Mutating a minibinder against a beta-lactamase hydrolase-like protein

The target is the beta-lactamase hydrolase-like protein phosphatase-like domain-containing protein from Croceibacterium.

Target sequence: MSKLVEVETGFAVSPQLEPGDLDQAAAQGYRLIVNNRPDDEESGQPDGASLADQAKRLGLDWVDIPVTHAGFSASQVERLTAALGQADGPVLAYCRSGTRSTMLWALAQARAGRHPAELQDRASAAGYDLAGLRPLLDQQYAAAAAR

Starting binder sequence: QEDDEDLEEADRLGVREAMRAYFRKLVERFAELRRAGEGADDEEARRLRREFSDLARRYRRLRDTDAGYDIFHELQRVARRYRDAVERRRRRRR

Folding the sequences together gives this model.
């Protein structure tokens, strides 16, 4: 199984990207990298700015939306939604394991009106269990419906 | 300034609280599966039980760090694998 895991057409997640993974992403037609991992989480972690520079040299767009232990905010969801709406092709998001990237994607999509059961099923097929997040996905979905 | 904005927005979606609540339920369900699988346990199930115990201990210690997200993810995966292993053994003994 490749390191990059497609959650749905146009959106994939990954554990920490290395420089070589950016070459692979460009070759596979990805257009935007979303970095969800704060710098300095782990010894030996690639520097986000260095990866961003390489991605730009490969013709990839880059956006930083770090998710820390402080939790998830509405601002992070809004920033991901905007980035997805502006992307001119497939998007790859990453953090340490892909978990935070998948969680943020699901929250953003539920807030945009997609059904939590679909989001949970897609995440599960990609290897990410969102069962613990389901009440929050339901909450975001219900809020979207009430608008 | 930027720190103040981050603090005002920190976890407004309640993800950390949801993870802690689910962790508690996961530990309870895992203990139930262990009791139900007693006497039918195989080597894979015993290994997964030890792995779950180690991960649960680490989650309690590290849940307020960025590592908490990854440990939570692994706990869910191990619990699922354990359930599947117990079910496979029960089906073979039918």
């Amino acid at each position: 199984m490749s390191k990059l895991v497609e959650v749905e057409t146009g959106f994939a997640v990954s554990p920490q990207l290395e420089p070589g993974d950016l070459d692979q992403a460009a070759a596979q037609g990805y257009r935007l990298i979303v970095n969800n991992r704060p710098d300095d989480e782990e010894s030996g972690q690639p520097d986000g700015a260095s990866l961003a520079d390489q991605a730009k040299r490969l013709g990839l767009d880059w956006v930083d939306i770090p998710v820390t232990h402080a939790g998830f905010s509405a601002s992070q969801v809004e920033r991901l939604t905007a980035a997805l709406g502006q992307a001119d092709g497939p998007v790859l998001a990453y953090c340490r394991s892909g978990t935070r990237s998948t969680m943020l994607w699901a929250l953003a999509q539920a807030r945009a009106g997609r059904h939590p059961a679909e989001l949970q099923d897609r995440a599960s097929a990609a290897g990410y269990d969102l069962a613990g997040l389901r009440p929050l996905l339901d909450q975001q979905y219900a809020a979207a419906a009430a608008r | 300034q930027e720190d103040d904005e981050d603090l005002e927005e920190a976890d407004r979606l309640g993800v950390r609280e949801a993870m802690r609540a689910y962790f508690r339920k996961l530990v309870e369900r895992f203990a139930e599966l262990r009791r139900a699988g007693e006497g039918a346990d195989d080597e894979e199930a015993r290994r997964l039980r030890r792995e779950f115990s180690d991960l649960a201990r680490r989650y309690r210690r590290l849940r307020d760090t960025d590592a908490g997200y990854d440990i939570f993810h692994e706990l869910q995966r191990v619990a699922r694998r354990y359930r599947d292993a117990v079910e496979r053994r029960r089906r073979r003994r039918r």

All structures and outcomes described here are computed predictions, and none comes from a laboratory measurement.

Trial 1 makes the mutation R16P, and predicted binding is much weaker. In the parent sequence, R16 sits in the binder's first helix and rests against target A70 and G71. The variant cannot be placed reliably on the target, so its contacts are unknown. Proline lacks a backbone amide hydrogen and restricts the chain, so it may distort this helix.

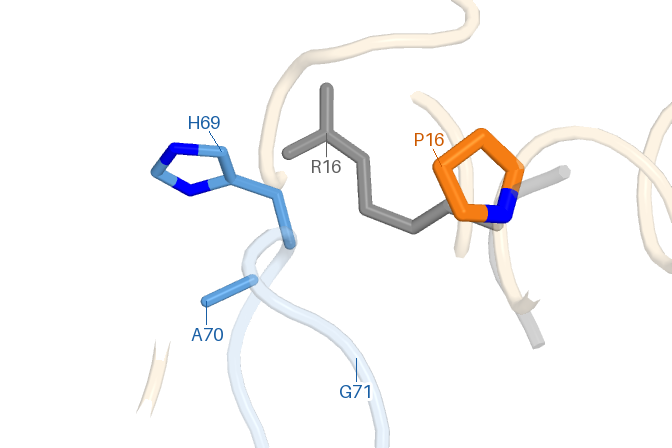
R16P is shown near target H69, A70 and G71, with the old side chain gray, the new one orange and target residues blue. Dashes in these pictures mark polar contacts in a single prediction; some don't hold up in repeat predictions, and the text doesn't count them.

Trial 2 tests D70N, and the modelled interface deteriorates sharply. D70, in the binder's third helix, forms a salt bridge with target R96 and a hydrogen bond with target S97. Asparagine is similar in size but neutral. The variant's binding position is uncertain, though losing a negative charge beside the arginine is a plausible cause.

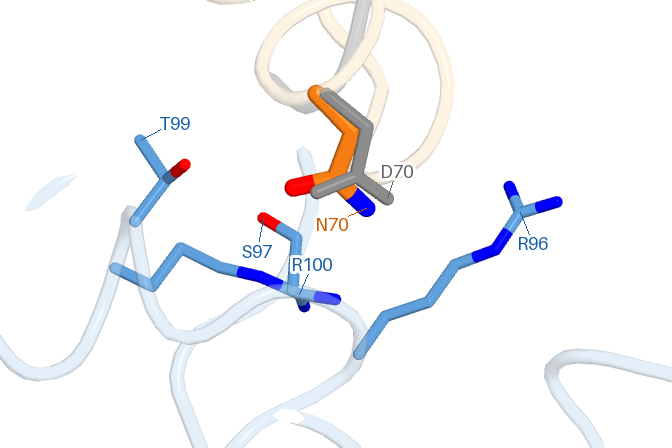
D70N is overlaid on the parent's pose beside target R96, S97, T99 and R100.

In trial 3, Y22L gives much lower predicted affinity. Y22, in the binder's first helix, lies against target A131 and G132. Such small residues leave a shallow surface that an aromatic ring can cover. The shorter leucine may not reach it, although there is no dependable model of the complex to confirm this.

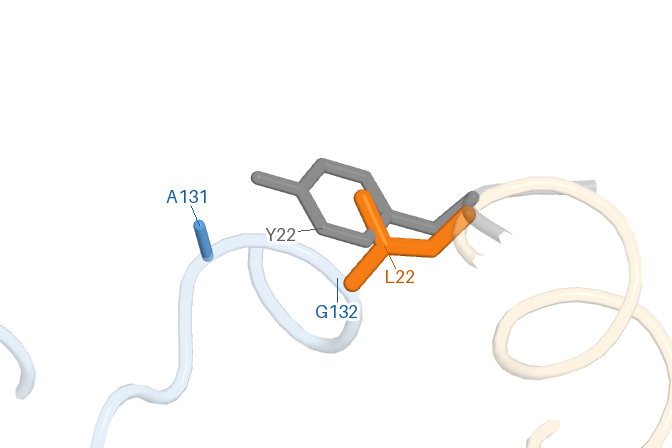
Y22L appears with target A131 and G132.

Trial 4 combines Y22R and H73N, and the pair is predicted to destabilize the complex greatly. The binder gives up the same tyrosine ring for a flexible, charged side chain, and also replaces a third-helix histidine that touches target T99 and Y128. With no clear docking arrangement and both mutations made at once, this trial cannot assign the blame.

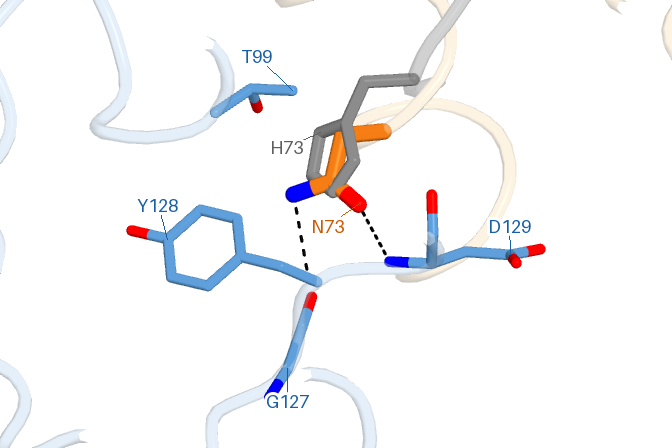
H73N is shown among target T99, G127, Y128 and D129.

The trial 5 variant, D11F, is expected to be a far weaker binder. D11, in the loop before the binder's first helix, contacts target G71 and hydrogen bonds to the backbone of target F72. A phenylalanine side chain cannot make that bond and needs more room, which may be why the variant finds no well-defined position.

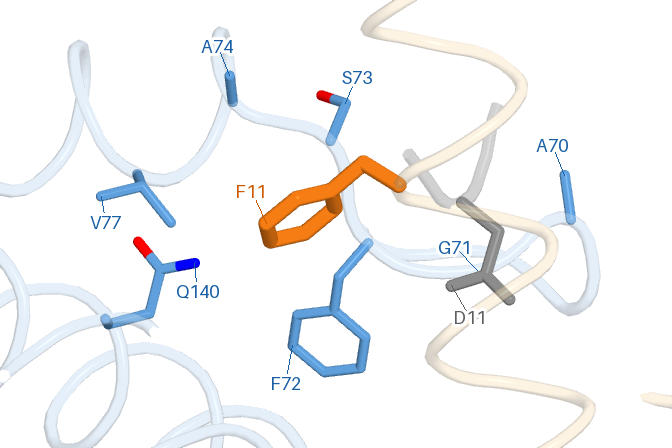
D11F is laid onto the parent's pose with target A70, G71, F72, S73, A74, V77 and Q140.

Trial 6 introduces A67D, and predicted binding is much stronger. A67, in the binder's third helix, has no stable contact with the target, whereas D67 forms a salt bridge with target R96. Elsewhere, binder Q76 gains a hydrogen bond to target D129, and binder H73 loses contact with target T99. The gain probably comes from the new charge pair, in keeping with trial 2's suggestion that this patch favors acidic partners. This variant becomes the parent sequence.

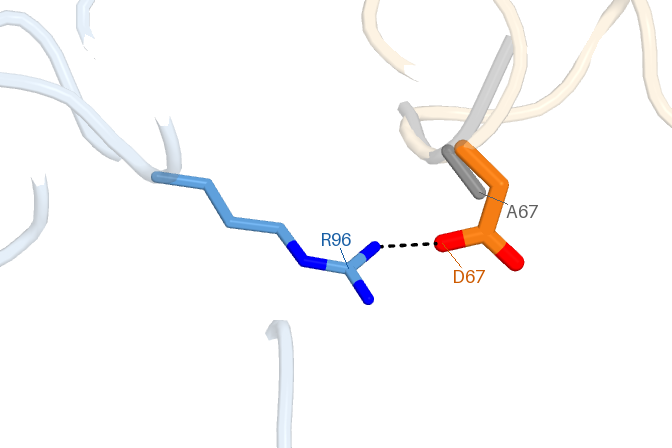
A67D is drawn beside target R96.

With E5D and D64S in trial 7, predicted affinity is far lower. Both are binder loop positions: before and after, residue 5 has no lasting target contact and residue 64 only grazes target H69. The changes appear nearby. Binder D67 trades its salt bridge with target R96 for one with R100 and comes close to the like-charged target E41. Binder D66 leaves E41, and binder T65 gains a backbone hydrogen bond to target H69. The altered surroundings of D67 may explain the loss, but neither mutation can be singled out.

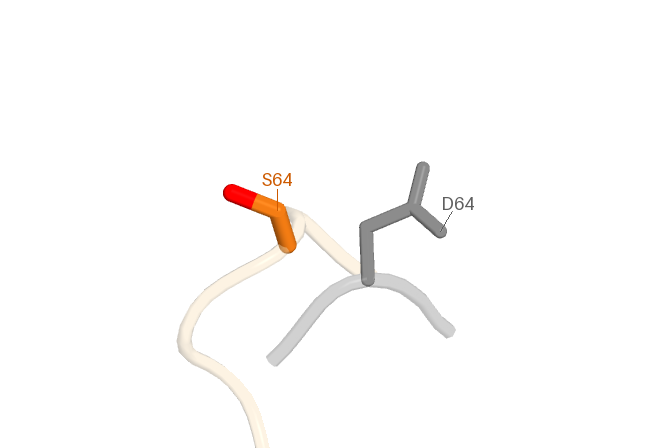
D64S is shown with no target residue near enough to draw.

Trial 8 pairs R12W with Y22L, and the modelled interface deteriorates severely. Binder loop residue R12 only brushes target A70, F72 and S73, and the variant has no trustworthy placement. Y22L is already very damaging alone in trial 3, so the result says little about tryptophan at position 12.

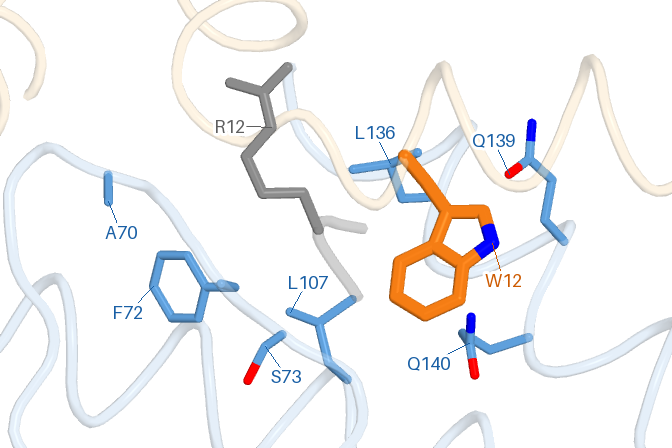
R12W is superimposed on the parent's pose near target A70, F72, S73, L107, L136, Q139 and Q140.

Trial 9 makes R16I and H73N, which together are predicted to stabilize the complex. Binder I16 keeps the arginine's contact with target G71 but not with A70. Where binder H73 leans on target Y128, N73 hydrogen bonds to the backbone of target G127 and D129. An amide can both donate and accept hydrogen bonds, which suits an exposed loop backbone. Elsewhere, binder D11 and D70 gain hydrogen bonds to target S75 and T99 respectively, binder F72 meets target G132, and binder Q76 loses the bond it gains in trial 6.

Neither mutation is tested alone, so the credit belongs to the pair. The result does suggest that Y22R is the main problem in trial 4, although the background differs. Both mutations join A67D in the parent sequence.

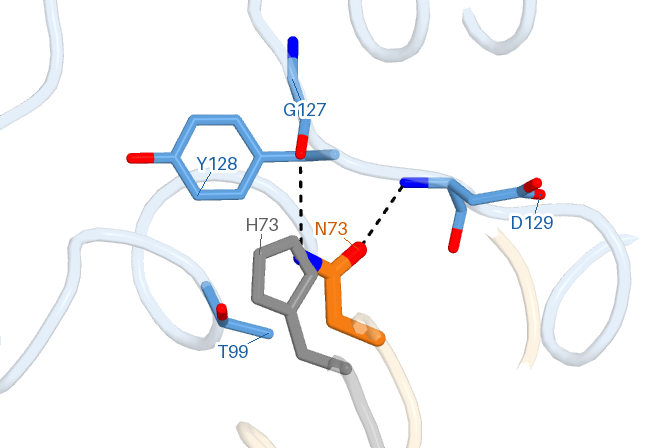
H73N is pictured with target T99, G127, Y128 and D129.

In trial 10, D3W and D64F make predicted binding much weaker. In the binder's loops, D3 has no persistent target contact and D64 only skims target H69. The variant cannot be docked with confidence, and these sparse contacts do not explain so large a loss.

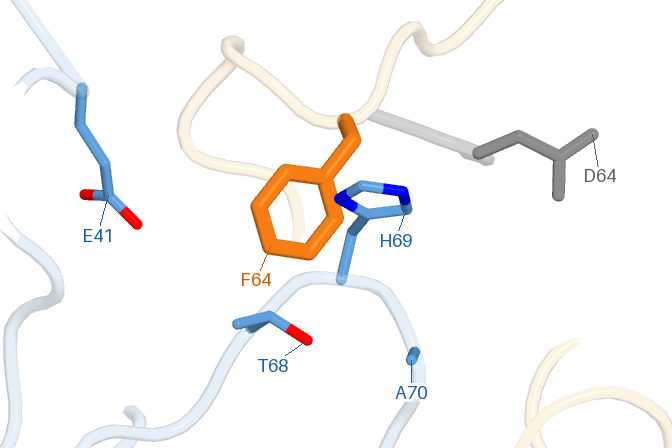
D64F is overlaid on the parent's pose near target E41, T68, H69 and A70.

Trial 11 tests R77L, and predicted affinity is essentially unchanged. Arginine and leucine at this position in the binder's third helix both make only glancing contact with target G127 and D129, so the charge seems to contribute little. The mutation is not kept.

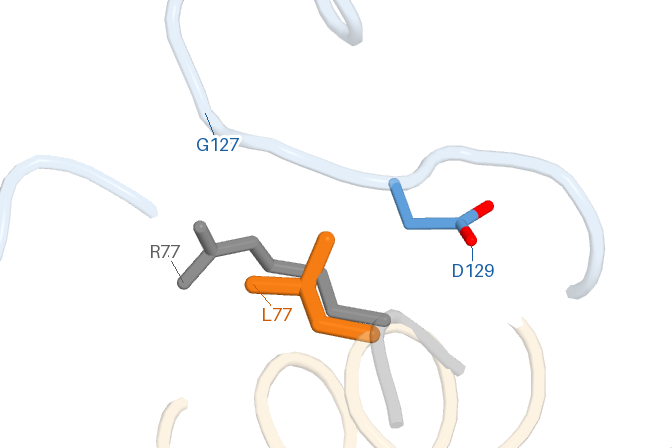
R77L appears beside target G127 and D129.

Trial 12 combines D3S and E5A, and the modelled interface holds steady. Neither binder loop position engages the target consistently, with either the old or the new side chains, which probably explains the tolerance. The parent sequence stays as it is.

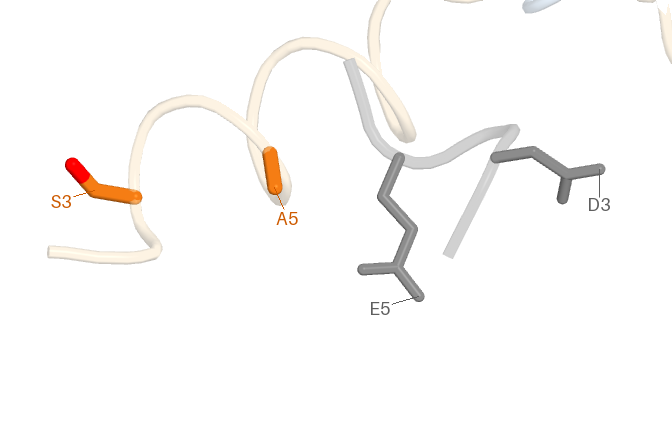
D3S and E5A are shown with the old binder laid onto the new pose and no target residue close enough to draw.

D11N and Y22N, in trial 13, are predicted to destabilize the complex severely. Binder D11 now makes a main-chain hydrogen bond with target A74 and bonds to both the backbone and side chain of target S75. A neutral amide may hold S75 less well, while N22 has no ring to lay over target A131 and G132. The variant's placement is unreliable, and either mutation or both could be responsible.

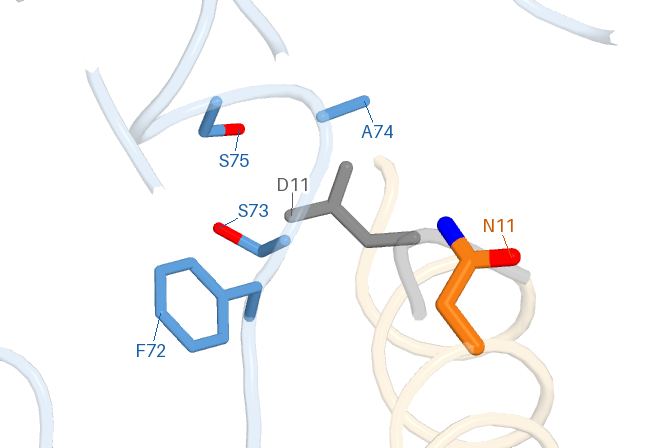
D11N is laid onto the parent's pose with target F72, S73, A74 and S75.

Trial 14 introduces Y69I, and the result is expected to be a much weaker binder. Y69, in the binder's third helix, nestles among target T68, H69, F72, R100 and M103 and hydrogen bonds to the backbone of target T68 and G71. I69 touches only target T99 and R100, while binder N73 gains a contact with T99. Isoleucine has neither the ring's reach nor its hydroxyl, so the loss probably reflects both poorer filling and missing hydrogen bonds.

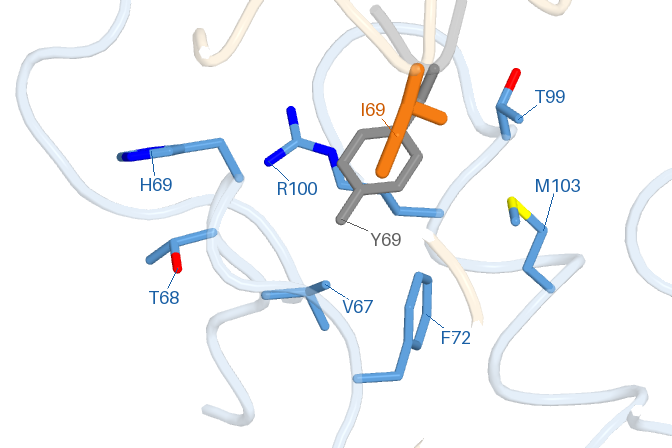
Y69I is shown among target V67, T68, H69, F72, T99, R100 and M103.

Trial 15 makes D4A, and predicted binding stays about the same. Binder loop residue D4 has only a marginal contact with target H69, and the alanine has no steady one. That contact appears dispensable, and the mutation is not carried forward.

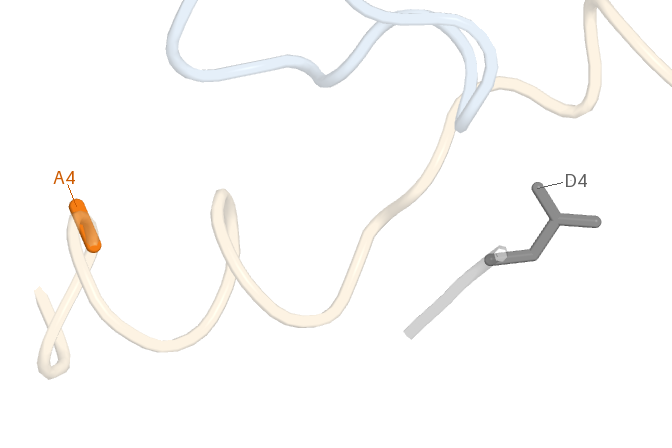
D4A is shown with the old binder laid onto the new pose and no target residue within drawing range.

The best design overall is the trial 9 variant, which carries R16I, A67D and H73N and has much higher predicted affinity than the starting binder.

Final binder sequence: QEDDEDLEEADRLGVIEAMRAYFRKLVERFAELRRAGEGADDEEARRLRREFSDLARRYRRLRDTDDGYDIFNELQRVARRYRDAVERRRRRRR

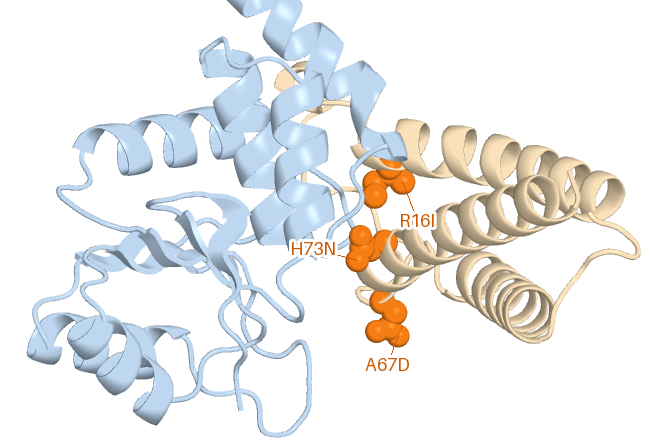
The final complex is shown with the target pale blue, the binder pale orange and the side chains introduced by R16I, A67D and H73N as orange spheres.

Against this target, the predictions favor a binder whose third helix supplies acidic side chains at 67 and 70, facing target R96, S97 and T99, and a tyrosine at 69 that both fills space and bonds to the target backbone. Further along, they favor polar partners for the target segment from G127 to G132. Binder N73, introduced together with I16, and Q76 offer amides to its backbone, while binder R80 pairs with target D129. The roles of Q76 and R80 rest on modelled contacts alone.

Nearer the binder's N-terminus, the predictions favor aspartate at 11 for hydrogen bonding and tyrosine at 22 to cover target A131 and G132. Binder L13, V15 and A18, though never mutated, provide a nonpolar surface for target F72, L133 and L136.

The changes to avoid are proline at binder position 16, loss of the charge at 70, a bulky hydrophobic residue at 11 and non-aromatic replacements at 22 or 69. Binder D64 also deserves caution, since both variants that replace it fare badly, although each carries another mutation. The tolerated mutations D3S with E5A, D4A and R77L lie at or beyond the edge of the interface and bring no predicted gain.